The target is a cold-shock protein from Pseudonocardia.

Target sequence: MAEGTVMWFDAERGVGRIAVDGGGELLVHYTQIDGGGRQSLRENDRVSFTVQASESGPRAVRVYTT

Starting antibody Fv, with heavy chain (HC) and light chain (LC) each numbered sequentially: VH: QVQLVQSGAEVKKPGSSVKVSCKASGGIFREYAYSWVRQAPGQGLEWMGGIDLIFDITNYAQKFQGRVTITADESTSTAYMELSSLRSEDTAVYYCARTPLLDVDDLTLVWGQGTTVTVSS VL: QSVLTQPPSVSEAPRQRVTISCSGSSSNIGFLGVNWYQQLPGKAPKLLIYYGSKRSSGVSDRFSGSKSGTSASLAISGLQSEDEADYYCAAWDVSLNGWVFGGGTQLTVL

Predicted complex (target, then binder):
Amino acid sequence: MAEGTVMWFDAERGVGRIAVDGGGELLVHYTQIDGGGRQSLRENDRVSFTVQASESGPRAVRVYTT
Amino acid sequence: QVQLVQSGAEVKKPGSSVKVSCKASGGIFREYAYSWVRQAPGQGLEWMGGIDLIFDITNYAQKFQGRVTITADESTSTAYMELSSLRSEDTAVYYCARTPLLDVDDLTLVWGQGTTVTVSS
Amino acid sequence: QSVLTQPPSVSEAPRQRVTISCSGSSSNIGFLGVNWYQQLPGKAPKLLIYYGSKRSSGVSDRFSGSKSGTSASLAISGLQSEDEADYYCAAWDVSLNGWVFGGGTQLTVL
């Protein structure tokens, strides 16, 4: 479980970027946002998430605003 | 189940290019990230780069930047790796691999069977 | 020269336990841990361990992974002749924005 701050989110593409507490940045896809029906984020939202490995790099999954 | 089937062995001359294909079956193609890893004879594994279609991202290892191009064709469920300006040191087995991009209970990592590329003068 | 450091070889007797080390940094092992791969002669690599300690499906519980800070370890208990292989650690490196591999460790079962 990790925490971070949303840097930006493109609602049309359904993708965004999170600045991870302690350093680094992760991409997020809207299908990975668990907001009680809301699958979007806003700049500066505080989020909690899990980091998942992938062949093209790690991603944020199970993302929710705190 | 999930399989990655690569194109056949290639023999190339120095200075030429090679393009290796990696056809995926199982799952929805764009929901995976794909990568290429090579292994020269008697040597270790070396990551070349990766691609995913959801984020429109292609990453390359610095060693191969400028010589490698990784692409994907969703309509044929095929990933490609092209290496240009071939040298004898590029003689290796080239593997494609994939993992899910989206959250899953069990992380499945699948490798292709490998493609031998021989660069001989 | 590999970003991750592994011993070039290890050996141990049948039925004993061996460990293979992997040393890295905060930008790789310290970030997401390691994957461990087994490569039998002439075969593609096979994932054994991911995220430092999670065992891949179908992998014997004789294989276990651990991590501490910027280092990781693969342990193999009850060694069998079929375990003779090359073993690689790999990690995502956030500074290099890519996967990095160790140089590999050749395991011999004496």

Every structure here is computed, and every binding outcome is judged from those modelled interfaces rather than measured.

## Mutant 1

What does changing HC aspartate 52 to proline in CDR-H2 do? It is predicted to impair binding severely relative to the starting design, our initial reference. Asp52 hydrogen-bonds to target Ser56 and forms a salt bridge with target Arg59. Proline can do neither, and the mutant has no reliably modelled binding position.

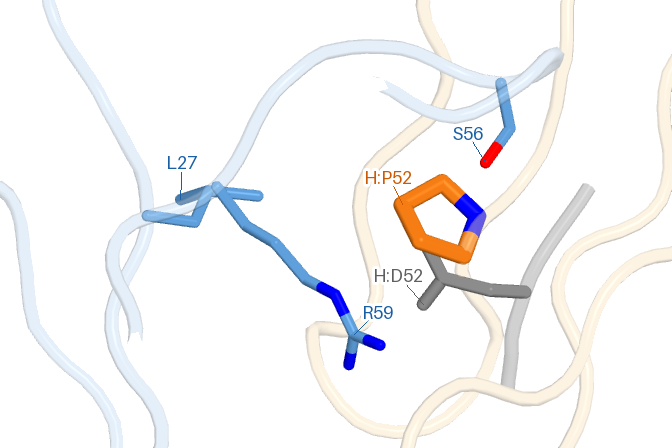
HC aspartate 52 (old side chain, gray) to proline (new, orange), with target Leu27, Ser56 and Arg59 in blue. The close-ups each come from a single predicted structure, whose polar contacts are dashed; the discussion ignores those that don't recur across predictions.

## Mutant 2

How about HC proline 100 to aspartate in CDR-H3? Affinity is expected to fall sharply. Pro100 only grazes target residues 52 to 54, while Asp100 gains a backbone hydrogen bond to target Arg59. However, neighboring HC Thr99 loses its packing against target Glu55, so proline's rigid ring may matter for loop shape.

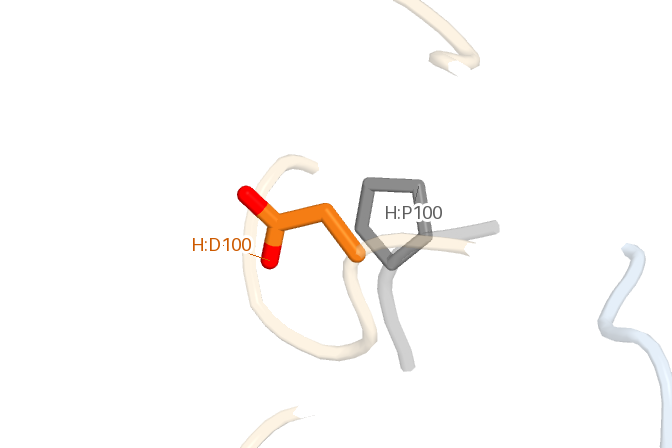
HC proline 100 to aspartate, with no target residue near enough to draw.

## Mutant 3

What if HC alanine 33 goes to glutamine and HC phenylalanine 55 to threonine? The pair is predicted to impair binding greatly, and no convincing complex emerges. In the reference, Ala33 in CDR-H1 sits against target Glu55 and Ser56, while Phe55 in CDR-H2 covers target Val15, Leu27, Val28, His29 and Arg59. Crowding from glutamine or lost coverage from threonine could be responsible.

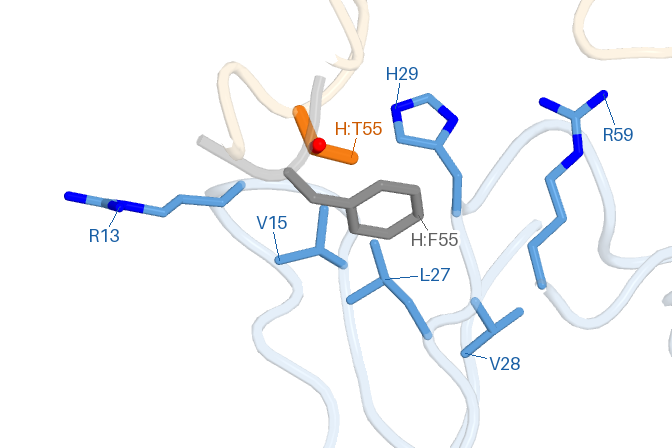
HC phenylalanine 55 to threonine, near target Val15, Leu27, Val28 and His29.

## Mutant 4

How does CDR-H3 take HC aspartate 103 to serine with HC leucine 109 to tyrosine? Together they are expected to reduce affinity. Serine gives up the salt bridge to target Arg62, although HC Asp105 picks it up. Tyr109 touches target Glu55 as leucine did. HC Leu101 and Leu102 lose their backbone hydrogen bonds to target Gln52, suggesting a costly loop rearrangement.

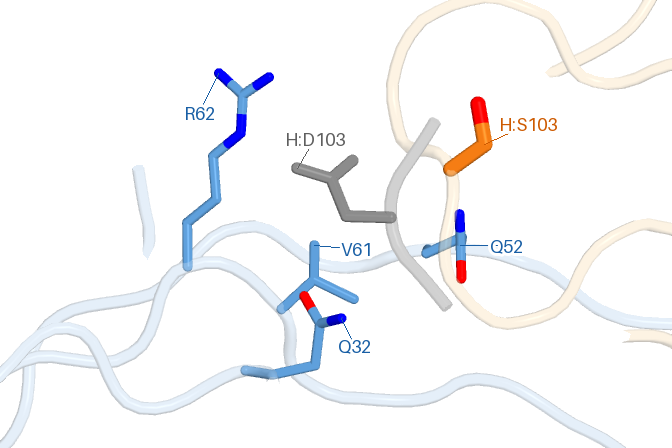
HC aspartate 103 to serine, with target Gln32, Gln52, Val61 and Arg62.

## Mutant 5

What comes of HC glycine 50 to leucine in CDR-H2? This replacement is expected to enhance affinity and becomes the reference. Glycine hardly reaches the target's Glu55–Ser56 loop, whereas leucine rests against Ser56, probably filling empty space. The binder also shifts: HC Asp52 loses its salt bridge, while the backbones of HC Ile54 and Leu101 gain hydrogen bonds to target Arg13 and Arg59, respectively.

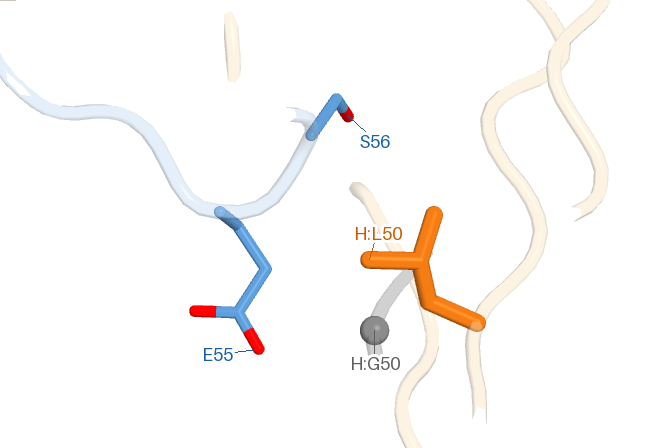
HC glycine 50 to leucine, beside target Glu55 and Ser56.

## Mutant 6

And LC leucine 32 to glycine in CDR-L1? Predicted binding is far weaker. Leucine nestles against target Gln52, Ala53 and Pro58, while glycine merely brushes Ala53. Removing the side chain likely uncovers a largely nonpolar patch.

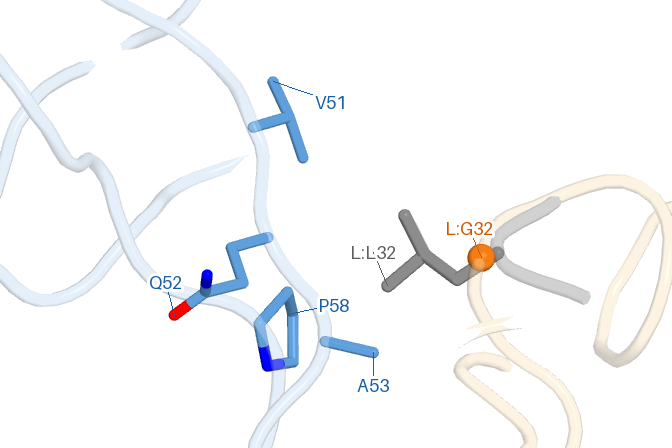
LC leucine 32 to glycine, near target Val51, Gln52, Ala53 and Pro58.

## Mutant 7

What happens with HC serine 35 to threonine plus HC leucine 50 to isoleucine? The combination is predicted to improve binding, and both replacements enter the reference. Thr35 in CDR-H1 gives up serine's hydrogen bond to target Glu55, and position 50 moves its contact from target Ser56 to Glu55. These beta-branched side chains may fit the loop better, but their contributions cannot be separated.

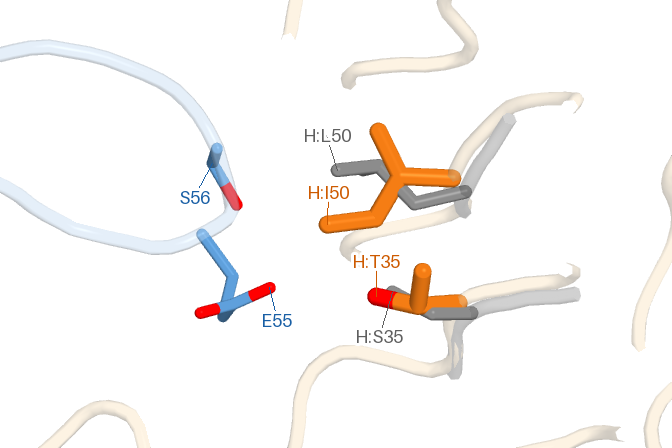
HC serine 35 to threonine and leucine 50 to isoleucine, beside target Glu55 and Ser56.

## Mutant 8

Where do HC isoleucine 54 to leucine and HC leucine 102 to glycine lead? They are expected to reduce affinity substantially. Leu54 keeps the backbone hydrogen bond to target Arg13 and adds contact with target Val15 and His29. Gly102 trades packing against His29 for a backbone hydrogen bond to target Thr31. HC Val104 also loses its hold on target Gln32, Gln52 and Arg59, hinting that CDR-H3 is unseated.

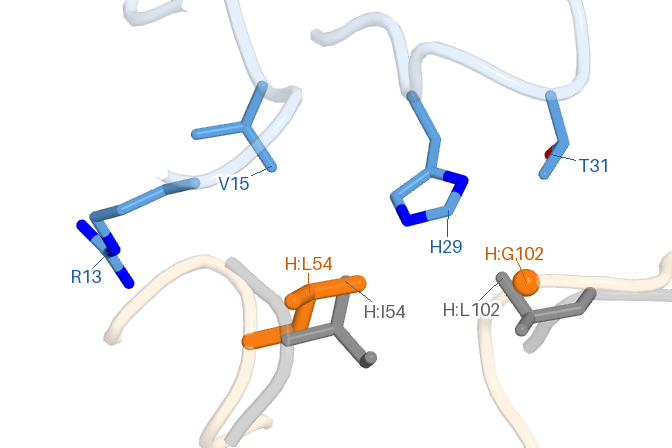
HC isoleucine 54 to leucine and leucine 102 to glycine, with target Arg13, Val15, His29 and Thr31.

## Mutant 9

What about HC isoleucine 57 to tryptophan alongside HC valine 104 to asparagine? A large loss of affinity is predicted. Trp57 retains contact with target Leu27 and also reaches target Ser56. Polar Asn104 hydrogen-bonds to target Gln52 but abandons valine's packing against target Gln32, Arg59 and Val61. That lost packing is a plausible cause, though tryptophan's bulk may contribute.

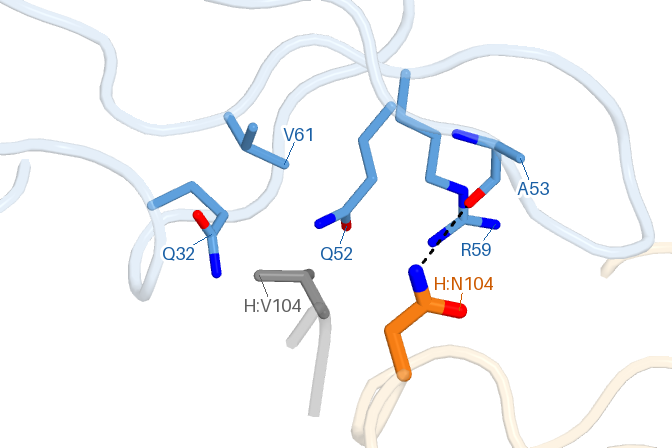
HC valine 104 to asparagine, among target Gln32, Gln52, Arg59 and Val61.

## Mutant 10

How does HC phenylalanine 55 to valine fare? It is predicted to impair binding severely, leaving no dependable model of the complex. Valine is hydrophobic but probably too short to span target Val15, Leu27, Val28 and His29 as the flat ring does.

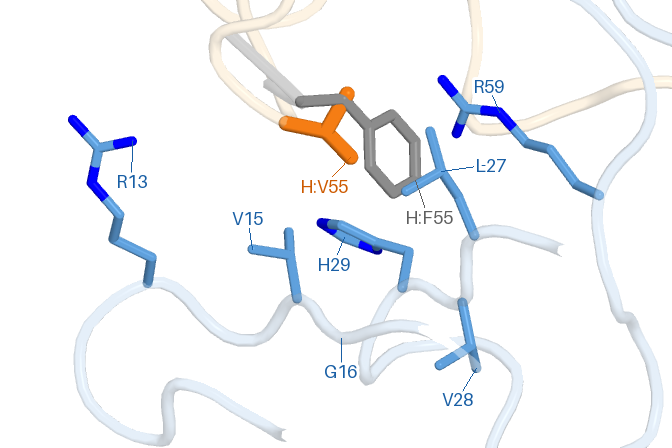
HC phenylalanine 55 to valine, facing target Val15, Leu27, Val28 and His29.

## Mutant 11

What follows from HC phenylalanine 55 to tryptophan with LC phenylalanine 31 to glutamine? Expected affinity drops. Trp55 covers the same target strands and adds a hydrogen bond to the backbone of target Val28. In CDR-L1, Gln31 loses phenylalanine's contact with target Pro58. This mutant alone cannot assign the cost to either replacement.

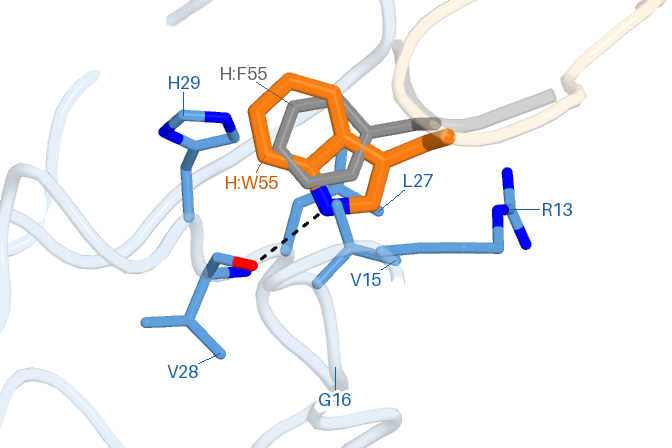
HC phenylalanine 55 to tryptophan, facing target Val15, Leu27, Val28 and His29.

## Mutant 12

Does LC phenylalanine 31 to leucine make a difference? Predicted binding is essentially unchanged, and the reference keeps phenylalanine. Leucine makes no lasting contact with the target, so the ring's contact with target Pro58 appears to contribute little.

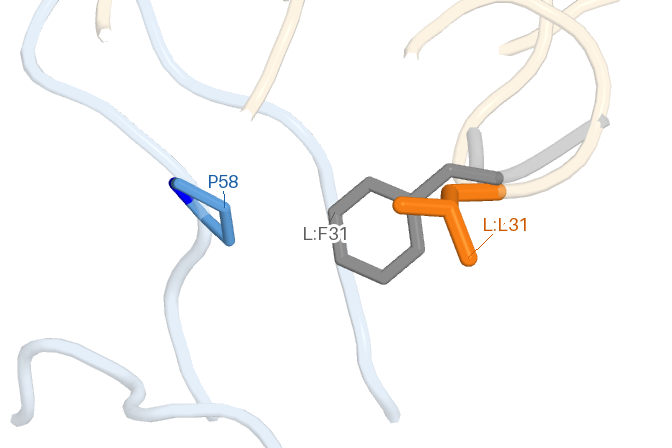
LC phenylalanine 31 to leucine, near target Pro58.

## Mutant 13

What does HC phenylalanine 55 to arginine bring? It is expected to reduce affinity drastically, and the binder cannot be placed with confidence. A flexible, charged side chain is probably a poor substitute for the ring over target Val15 and Leu27, especially with target Arg59 nearby.

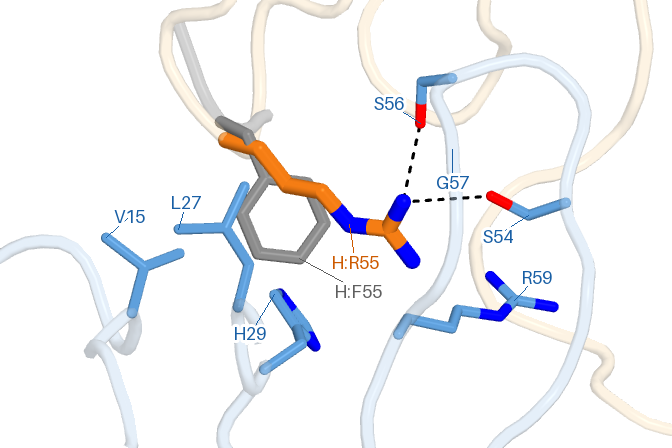
HC phenylalanine 55 to arginine, with target Val15, Leu27, His29 and Arg59.

## Mutant 14

What if HC isoleucine 50 returns to glycine? Binding is predicted to suffer greatly. The position loses contact with target Glu55, and LC Tyr51 in CDR-L2 loses hydrogen bonds to target Gln52 and Arg59. Together with mutant 5, this suggests that a side chain here helps seat the wider interface.

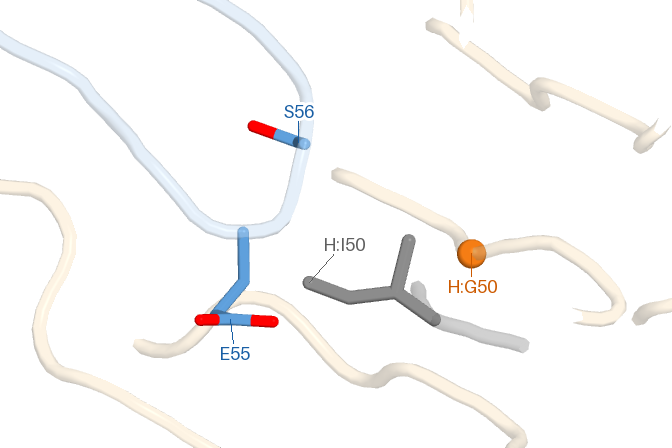
HC isoleucine 50 to glycine, beside target Glu55 and Ser56.

## Mutant 15

How does HC phenylalanine 55 to tryptophan do alone? It is expected to reduce affinity, though less than valine or arginine. Tryptophan again keeps the strand contacts and hydrogen-bonds to the backbone of target Val28, so the contacts do not explain the decline. The larger ring may fit less comfortably.

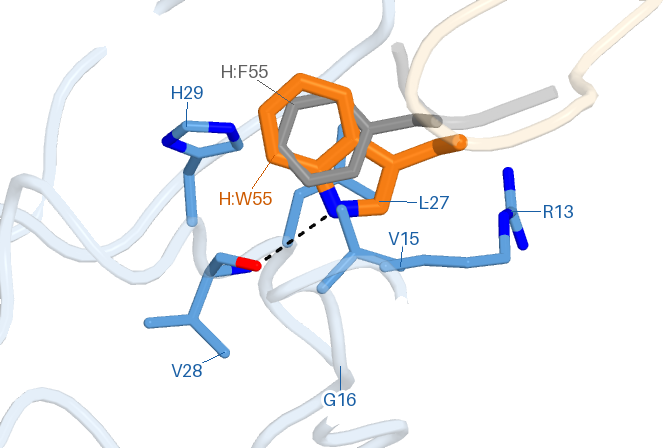
HC phenylalanine 55 to tryptophan, with target Val15, Leu27, Val28 and His29.

## Mutant 16

What results from HC tyrosine 32 to phenylalanine with HC isoleucine 50 to glycine? The pair is predicted to impair binding heavily. Neither ring at position 32 in CDR-H1 steadily touches the target, and Gly50 again loses target Glu55, although HC Asp52 regains its salt bridge with target Arg59. Glycine alone causes a large drop, so it could account for this one.

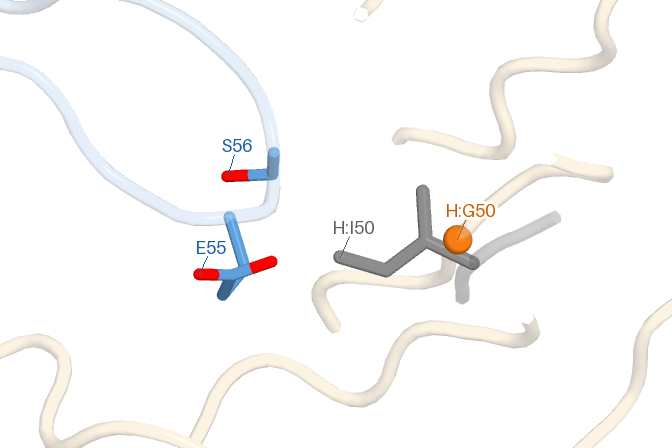
HC isoleucine 50 to glycine, near target Glu55 and Ser56.

## What the target wants

The best design is mutant 7, which differs from the start by HC serine 35 to threonine and HC glycine 50 to isoleucine. It is predicted to bind far better than the start, with moderate confidence in the modelled interface.

Final sequence: VH: QVQLVQSGAEVKKPGSSVKVSCKASGGIFREYAYTWVRQAPGQGLEWMGIIDLIFDITNYAQKFQGRVTITADESTSTAYMELSSLRSEDTAVYYCARTPLLDVDDLTLVWGQGTTVTVSS VL: QSVLTQPPSVSEAPRQRVTISCSGSSSNIGFLGVNWYQQLPGKAPKLLIYYGSKRSSGVSDRFSGSKSGTSASLAISGLQSEDEADYYCAAWDVSLNGWVFGGGTQLTVL

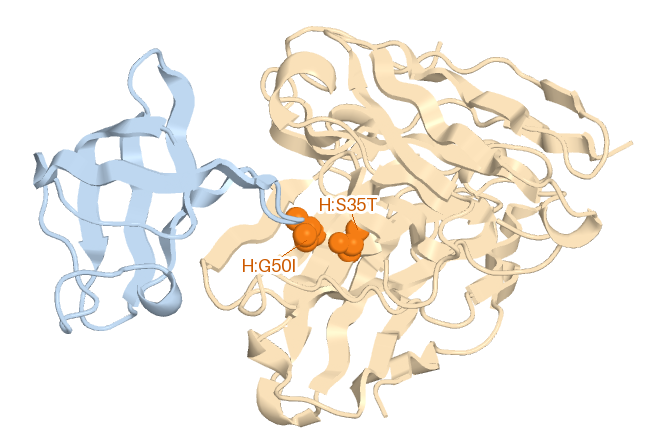
The final complex, with the target pale blue, the binder pale orange and the changed side chains as orange spheres.

The predictions favor a branched hydrophobic side chain at HC 50 against the target's Glu55–Ser56 loop, best as isoleucine paired with HC Thr35. At HC 55 they favor phenylalanine over the target's Val15, Leu27 and His29, with smaller, larger and charged alternatives all faring worse. They also favor keeping LC Leu32 against target Ala53 and Pro58, HC Asp52 bonded to target Ser56, and HC Pro100 in CDR-H3. Nonpolar HC Leu102 and Val104 look worth keeping too, though each is changed only in a pair, while LC 31 tolerates leucine.

The models argue against glycine at HC 50 or LC 32, against proline at HC 52, and against trading close packing for an extra hydrogen bond.